Target, a DUF6471 domain-containing protein from Comamonas: MEPDWEDQARTIIRVELVRARVNYKELAWRFEQMGIQETAANLSNKVARGRFSFAFFLQCMTAIGVTVVDINGAVNGALLMKVPEGDN

Starting binder, an antibody Fv: VH: EVKLVESGGGLVKPGGSLKLSCAASGFSSGLYSDSWIRQTPEKRLEWVATIALSGRKTYYPDSVKGRFTISKDNARNTLYLQMSSLRSGDTALYYCTRLDILERALYVWGQGTTVTVSS VL: DVLMTQTPLSLPVSLGDQASISCRSSQSLDEDDGNIYLEWYLQKPGQSPKLLIYKVSNRASGVPDRFSGSGSGTDFTLKISRVEAEDLGVYYCFQSRDNPFTFGSGTKLEIK

The two are predicted to dock like this:
């Protein structure tokens, strides 16, 4: 039984985005305010790969105002939550 | 708390130029962007310009695009609005404002500086 | 551009009355994530505008609970349950969903 670490990583970001009610269009706009050039499509693809840098993770959490992430809760609960429109 | 103080307003002839300044003081945390909002003599509020926190991106409505330039100097905590090709319709009280990015709300407003465009 | 239409333009009240101000947008302000970036501002005589309500119904810090906001889509309402003298001034709605960001024309709340 081997964990899929990429799936766990992407799920954490997706859960926090849903909890913050931030879709990728809004996330891209916030990144732009932070001086980070990203498209909604590119952000969605980066998250979906689950191979993003920790710096990218920190940028996402900063953009949605999240300071604490529950690794167990986020992973266990996240697959039932619907992702914002415009990303999959 | 953040305080914003505008300056540089005055009387200018049509076609003229003017540069407004906005000094920010106090502690500012979190993500924000800074904007200029103007209030016309008829008391209408109009968005004029926004600059991203990074300073790398600026936004304008069509009514001022190409004539107004927003900029900032982070070392001086100062926001600027360079206005050119001024028209009588640009006569207004110009407010400096700060937008909370997470809530998208203009939570800080300065007292405003008056620009009068008149022959 | 999103046109923001406020009614009434002037609202005379007696102190202690309930007041209700309407704001209508020319396009829906709904987002698929459930956020609606619709704000209310109060400008008291001789002062700068101040934030009252953000995201339709959230009161800004220090705003009394007699202020409440509601609405979705294109129709939004600000209510003041018991008007006090300090509530007098001009109320503006504002959308920050789409560029250009736009304000309503204003509603002057004044004593009869």
């Amino acid at each position: 039984m081997e964990p899929d670490w990429e799936d766990q990583a992407r799920t954490i970001i997706r859960v926090e985005l849903v909890r913050a009610r931030v879709n990728y269009k809004e996330l891209a706009w916030r990144f732009e305010q932070m001086g980070i050039q990203e498209t909604a499509a590119n952000l969605s693809n980066k998250v979906a790969r689950g191979r993003f840098s920790f710096a990218f993770f920190l940028q996402c959490m900063t953009a949605i105002g999240v300071t604490v992430v529950d690794i167990n809760g986020a992973v266990n609960g996240a697959l039932l939550m619907k992702v914002p429109e415009g990303d999959n | 708390e953040v305080k914003l103080v505008e300056s540089g307003g005055g009387l200018v002839k049509p076609g003229g130029s003017l540069k407004l300044s906005c000094a920010a003081s106090g502690f500012s945390s979190g993500l924000y962007s800074d904007s200029w909002i103007r209030q016309t003599p008829e008391k209408r509020l109009e968005w004029v310009a926004t600059i991203a926190l990074s300073g790398r991106k600026t936004y304008y409505p069509d009514s001022v695009k190409g004539r107004f330039t927003i900029s900032k100097d982070n070392a001086r905590n100062t926001l600027y609005l360079q206005m050119s090709s001024l028209r009588s319709g640009d006569t207004a009280l110009y407010y400096c404002t700060r937008l909370d990015i997470l809530e998208r709300a203009l939570y800080v407003w300065g007292q405003g500086t008056t620009v009068t465009v008149s022959s | 551009d999103v046109l923001m239409t406020q009614t009434p333009l002037s609202l005379p009240v007696s102190l202690g009355d309930q007041a209700s101000i309407s704001c209508r947008s020319s396009q829906s302000l709904d987002e698929d994530d459930g956020n609606i970036y619709l704000e209310w501002y109060l400008q008291k005589p001789g002062q700068s505008p101040k934030l009252l309500i953000y995201k339709v119904s959230n009161r800004a810090s220090g705003v009394p609970d007699r202020f409440s906001g509601s609405g979705s889509g294109t129709d939004f309402t600000l209510k003041i349950s018991r008007v006090e003298a300090e509530d007098l001034g001009v109320y503006y709605c504002f959308q920050s969903r789409d560029n250009p960001f736009t304000f309503g024309s204003g509603t002057k709340l004044e004593i009869k």

The site centers on a target helix carrying K25, E26, W29, R30, E32, Q33 and M34. It is flanked by loop residues R21 to N23, with A20 just before them, and by G35. T62 to G65 form a neighboring patch. The heavy-chain CDRs cover most of the helix and that patch, while light-chain CDR-L1 reaches R21, N23 and E26.

All structures and binding effects here are computed estimates, and none has been tested experimentally. Numbering is sequential along each chain. Each variant is built on and compared with the baseline, the best design up to that point.

## Heavy-chain R56K/R104K

R56 in CDR-H2 lies against target G35 and hydrogen-bonds to its backbone. R104 in CDR-H3 forms a salt bridge with target E26 and rests on W29. With both changed to lysine, predicted affinity stays about level, and the baseline stands.

K104 keeps the salt bridge and the W29 contact, so either long, positive side chain seems to serve here. K56 only grazes G35, while CDR-L1 gains contacts along target R21 to N23.

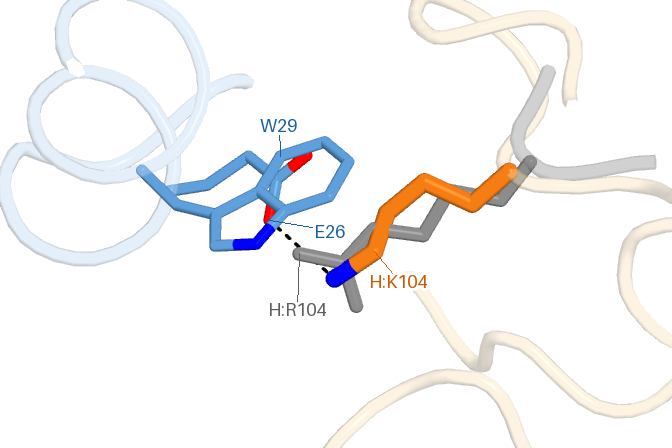
Heavy-chain R104K beside target E26 and W29, with the old side chain gray, the new one orange and target residues blue. Only one of the repeated predictions is pictured each time, with dashes for its possible hydrogen bonds; the text goes by what most predictions agree on, which may be fewer bonds.

## Heavy-chain S54A/R104K

S54 in CDR-H2 shares a backbone-to-backbone hydrogen bond with target Q33, and R104 contacts E26 and W29. S54A/R104K makes for a worse predicted binder and is dropped.

The modeled complex is too uncertain to read contacts from. Since K104 was tolerated in the previous variant, suspicion falls on S54A, although it is not tested alone.

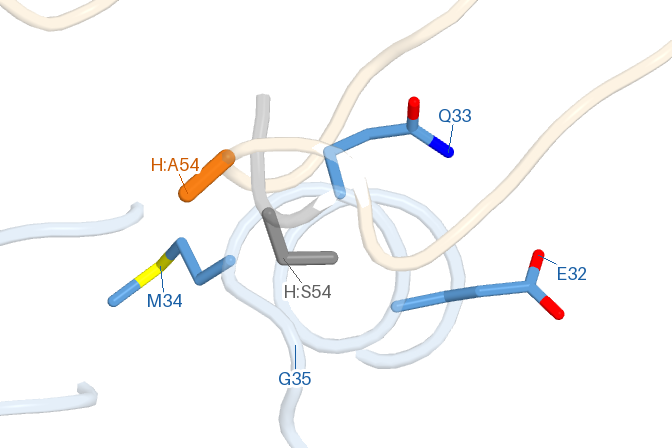
Heavy-chain S54A, overlaid on the baseline pose, near target E32 to G35.

## Heavy-chain S54Y/R56L

Both CDR-H2 positions face the end of the target helix, with S54 bonded to the Q33 backbone and R56 to that of G35. The binder with S54Y/R56L should bind less tightly than the baseline, which is retained.

No reliable binding geometry emerges. A bulky ring and a nonpolar leucine may suit this exposed backbone poorly, but their effects cannot be separated.

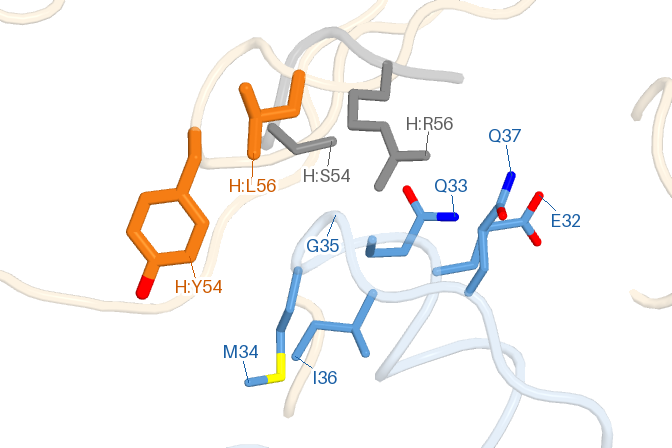
Heavy-chain S54Y/R56L beside target E32 to Q37.

## Heavy-chain R56Q/L102Y

R56 contacts target G35. L102 in CDR-H3 touches I64 and hydrogen-bonds to R30 through its own backbone. With R56Q/L102Y in place, predicted binding rises, and this becomes the baseline.

Y102 keeps the R30 bond, lies across I64 and G65, and hydrogen-bonds to the T62 backbone. Q56 makes little contact with G35, whose backbone now bonds to heavy-chain S54. Light-chain D33 loses its bond to N23. Tyrosine's longer reach and hydroxyl plausibly suit the T62 to G65 patch, though the gain belongs to the pair of changes.

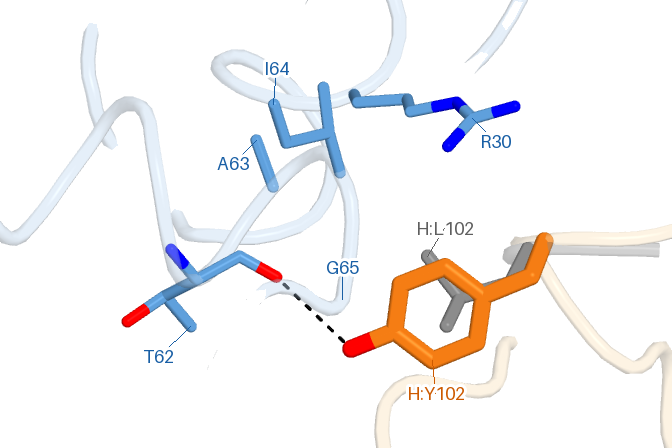
Heavy-chain L102Y with target R30 and T62 to G65.

## Heavy-chain I101Y with light-chain N35K

I101 in CDR-H3 nestles among target W29, R30 and Q33, and N35 in CDR-L1 hydrogen-bonds to the R21 backbone. The pair comes out as a heavy loss for predicted binding and is discarded.

The binder cannot be placed with confidence. Tyrosine may be too large for the space on the helix, and lysine puts a positive charge near R21. Either could be responsible.

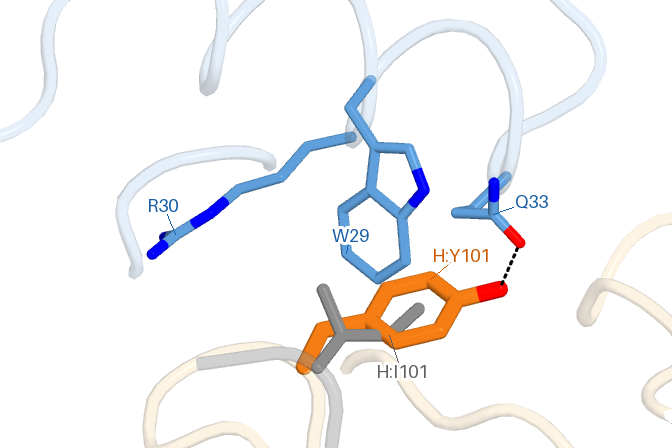
Heavy-chain I101Y among target W29, R30 and Q33.

## Heavy-chain S54L

In the current baseline, S54 touches target M34 and hydrogen-bonds to the backbones of Q33 and G35. Once leucine replaces it, the binder is expected to bind far more loosely, so serine stays.

The model yields no dependable complex. This single change shows that the position itself is sensitive. Serine's combination of small size and a hydroxyl probably suits the close approach to the target backbone.

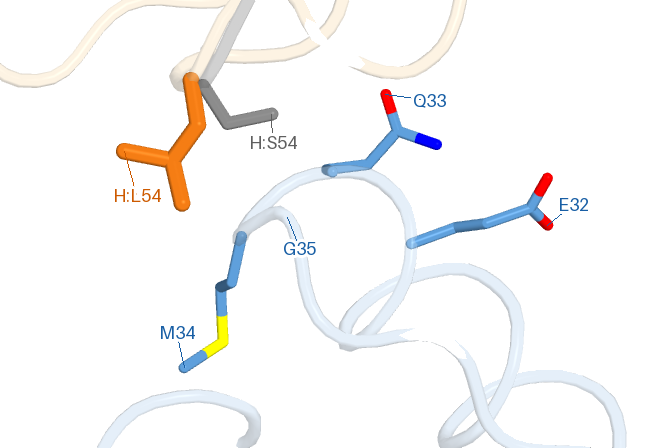
Heavy-chain S54L, overlaid on the baseline pose, near target E32 to G35.

## Heavy-chain Y59R/L99I

Y59 in CDR-H2 hydrogen-bonds to target E32 and Q33 and leans on Q33. L99 in CDR-H3 just brushes W29. With Y59R/L99I, affinity will probably decrease, and neither change is kept.

R59 forms a salt bridge with E32 but gives up Q33, and I99 has no lasting target contact. Heavy-chain S54 loses its G35 bond, while light-chain D33 and Y37 gain contacts. The new charge pair may be a poor trade for a tyrosine that engages both helix residues, though L99I could contribute too.

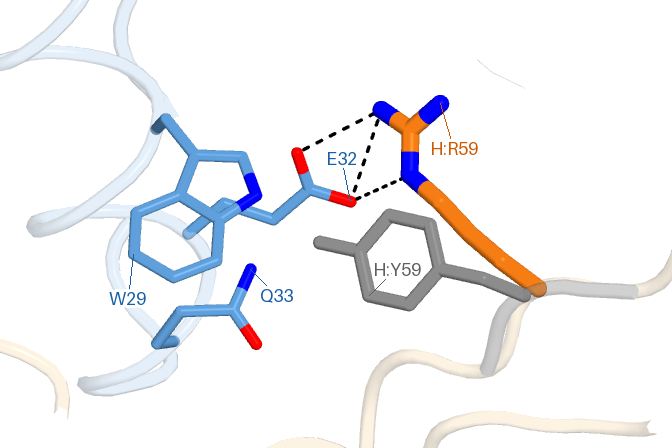
Heavy-chain Y59R with target W29, E32 and Q33.

## Heavy-chain A52Y/S54I

A52 in CDR-H2 sits against target Q33, and S54 runs alongside Q33 to G35. In the model, A52Y/S54I makes for a much worse binder, and the baseline holds.

Its placement on the target is unresolved. Both changes add bulk where CDR-H2 comes close to the helix, so crowding is a reasonable guess.

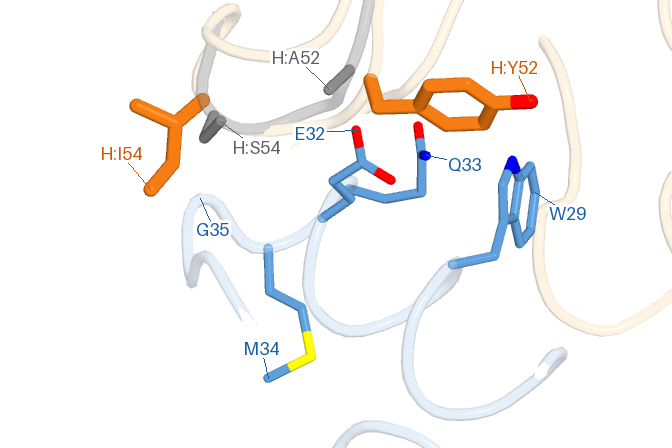
Heavy-chain A52Y/S54I, overlaid on the baseline pose, near target W29 and E32 to G35.

## Heavy-chain S33Y/S54G/Q56T

S33 in CDR-H1 lightly touches target Q33, S54 contacts Q33 to G35, and Q56 skims G35. This variant should bind far less tightly than the baseline and is set aside.

There is no trustworthy geometry to inspect, and no one change can be blamed. Still, every variant replacing S54 has fared worse, whether the replacement is larger or smaller. Size alone therefore seems insufficient, and serine may also help shape the loop.

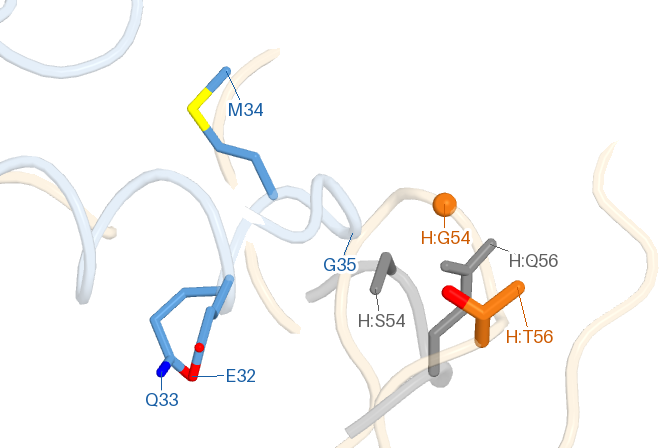
Heavy-chain S54G/Q56T beside target E32 to G35.

## Heavy-chain R104E with light-chain D33S/N35L

R104 pairs with target E26 and rests on W29. In CDR-L1, D33 lies against R21 and N23, and N35 bonds to the R21 backbone. With these changes in place, computed binding falls sharply, and none is carried forward.

The complex is poorly defined. Glutamate at 104 would face the like charge of E26, whereas the tolerated lysine preserved the attraction. The light-chain changes also remove an acid and an amide near R21, so the cause may be shared.

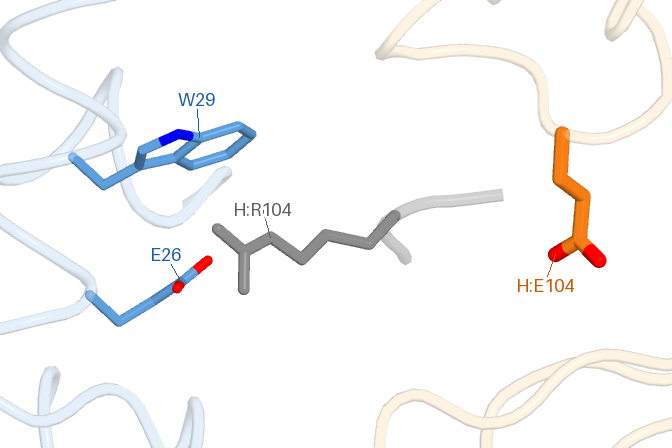
Heavy-chain R104E, overlaid on the baseline pose, near target E26 and W29.

## Heavy-chain K57Y

K57 in CDR-H2 lies along target E32 and forms a salt bridge with it. K57Y counts as roughly neutral for predicted binding, so lysine remains.

Y57 rests against E32 and G35. Heavy-chain S54 loses its G35 bond, and light-chain D33 regains one to N23. The salt bridge appears dispensable, perhaps because ring contact compensates for it.

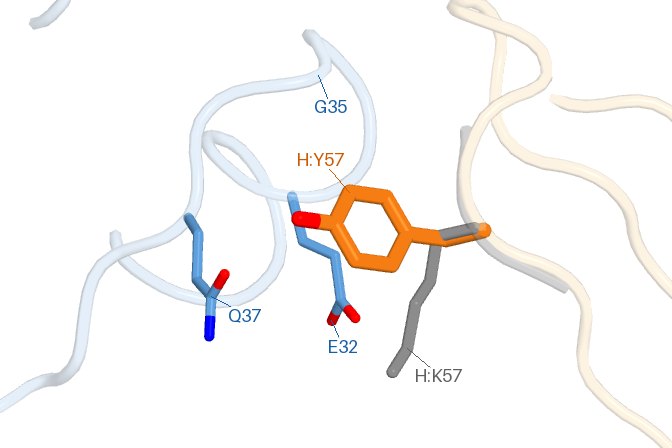
Heavy-chain K57Y with target E32, G35 and Q37.

## Light-chain G34T

G34 in CDR-L1 makes only glancing contact with target R21. Once threonine takes its place, the binder is predicted to bind much more tightly, and this is the new baseline.

T34 sits against N23. Neighboring light-chain N35 now lies on R21, shares a backbone-to-backbone bond with it and also bonds to the A20 backbone. Light-chain D32 and D33 lose their N23 contacts, and heavy-chain S54 loses its G35 bond, so that bond cannot fully explain the preference for serine. Replacing flexible glycine with a branched residue probably settles CDR-L1 into a shape that fits the target loop.

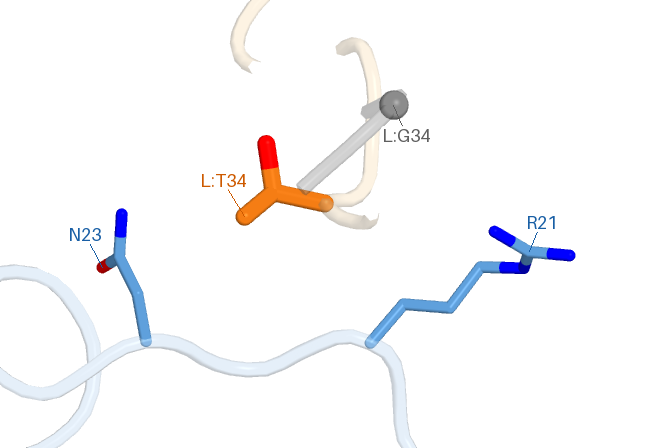
Light-chain G34T beside target R21 and N23.

## Light-chain Y37W

Y37 in CDR-L1 rests on target E26 and hydrogen-bonds to E26 and R30. With Y37W, affinity is likely to decrease, so tyrosine is retained.

W37 hardly reaches either residue, and light-chain N35 loses its newly gained contacts with A20 and R21. New contacts from light-chain T34 to R21 and heavy-chain L31 to A63 do not make up the difference. Tryptophan lacks the hydroxyl that likely links the charged pair, and its larger ring may displace the loop.

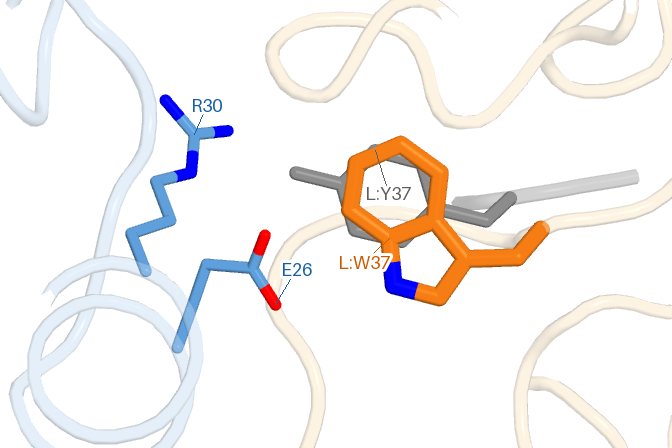
Light-chain Y37W with target E26 and R30.

## Heavy-chain L31P with light-chain Y37H

L31 in CDR-H1 lies against target M34 and T62, while Y37 links E26 and R30. The pair makes for a far worse predicted binder and is dropped.

P31 scarcely meets M34 or T62, and H37 bonds only to E26. Heavy-chain S54 and Y59 lose their Q33 bonds, and K57 loses contact with E32. Heavy-chain S33 and light-chain E31 and D32 gain contacts. The shorter side chains may let the binder shift and loosen CDR-H2, but neither change is isolated.

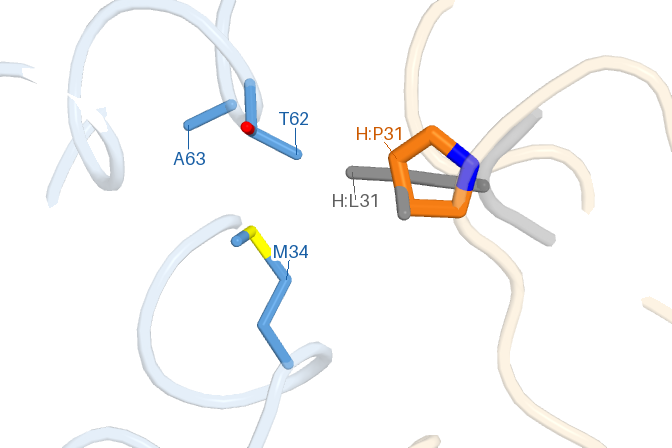
Heavy-chain L31P with target M34, T62 and A63.

## Heavy-chain Q56N

Q56 has only a faint contact with target G35. The binder with Q56N should bind about as tightly as the baseline, which keeps glutamine.

N56 is equally marginal, suggesting that this side chain contributes little to the interface.

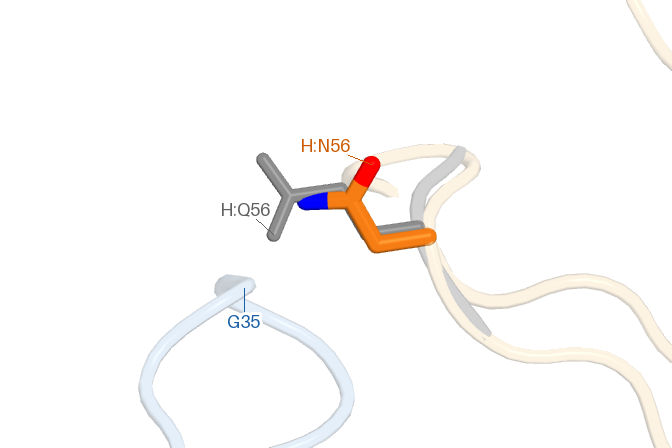
Heavy-chain Q56N beside target G35.

## Heavy-chain Y107D with light-chain D32P/N35D

Y107 in CDR-H3 and D32 in CDR-L1 have no consistent target contact at this stage. N35 lies on R21 and bonds to the A20 and R21 backbones. With all three changed, predicted binding rises, and the variant becomes the baseline.

D35 gives up the A20 bond but keeps the backbone pairing with R21 and adds a salt bridge to it. Light-chain P32 and D33 bond to N23 through their backbones, and T34 bonds to R21. D107 stays clear of the target, and heavy-chain Y59 rests less on E32. Proline may stiffen the loop while aspartate complements the arginine, though credit cannot be divided among the changes.

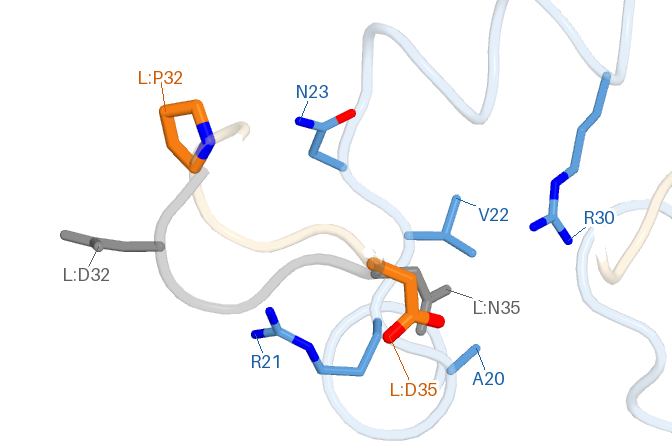
Light-chain D32P/N35D with target A20 to N23 and R30.

## Heavy-chain G30S/S33I

In CDR-H1, G30 makes no sustained target contact, and S33 now hydrogen-bonds to target Q33. G30S/S33I is about neutral for predicted binding and is not adopted.

S30 remains off the target, while I33 lies against W29 and Q33. Heavy-chain L99 and I101 lose contact with W29, and L31 with T62. Isoleucine seems to take over surface that its neighbors already covered.

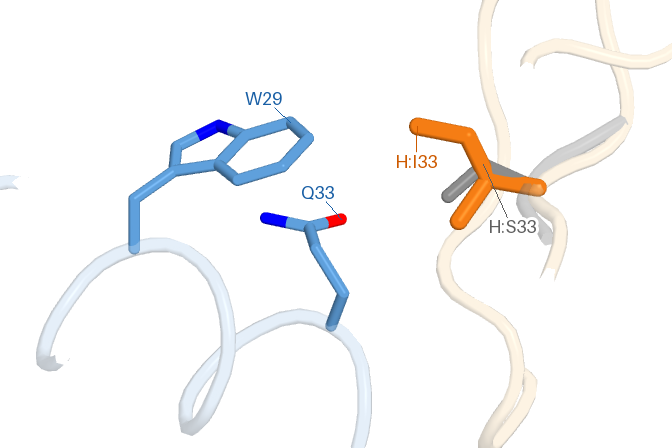
Heavy-chain S33I with target W29 and Q33.

## What the target wants

The best design carries heavy-chain R56Q/L102Y/Y107D and light-chain D32P/G34T/N35D. It has a confidently modeled interface and is predicted to bind far better than the start.

Final binder: VH: EVKLVESGGGLVKPGGSLKLSCAASGFSSGLYSDSWIRQTPEKRLEWVATIALSGQKTYYPDSVKGRFTISKDNARNTLYLQMSSLRSGDTALYYCTRLDIYERALDVWGQGTTVTVSS VL: DVLMTQTPLSLPVSLGDQASISCRSSQSLDEPDTDIYLEWYLQKPGQSPKLLIYKVSNRASGVPDRFSGSGSGTDFTLKISRVEAEDLGVYYCFQSRDNPFTFGSGTKLEIK

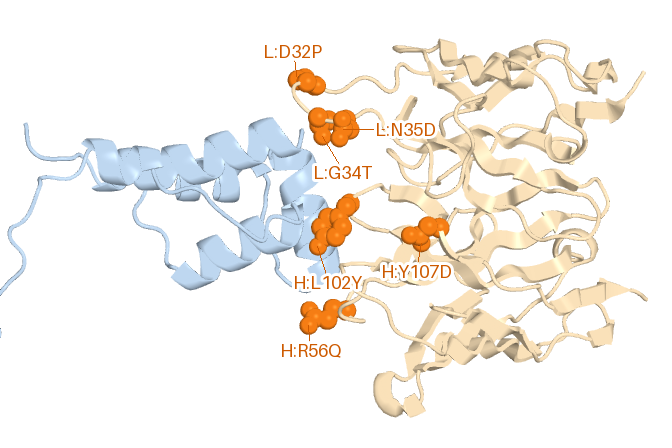
The whole final complex, with the target pale blue, the binder pale orange and side chains that differ from the start as orange spheres.

On the light chain, the predictions favor a CDR-L1 that follows the target backbone from R21 to N23. T34 has the clearest support as a single change, and P32 and an acidic D35 are favored as part of a combination. Position 37 is best left as tyrosine, bonding to both E26 and R30.

On the heavy chain, they favor keeping CDR-H2 close to target Q33, with a small A52, serine at 54 and Y59 bonding to E32 and Q33. Nonpolar L31 covers M34 and T62, L99 and I101 cover W29, and Y102 spans T62 to G65. Position 104 suits a long, positive side chain facing E26 and W29. Positions 56 and 57 appear more forgiving.

The modeled results argue against replacing heavy-chain S54 or light-chain Y37. Less certainly, because the changes came in combinations, they disfavor large rings at heavy-chain 52 and 101, proline at heavy-chain 31, arginine at heavy-chain 59, and like charges facing target E26 or R21.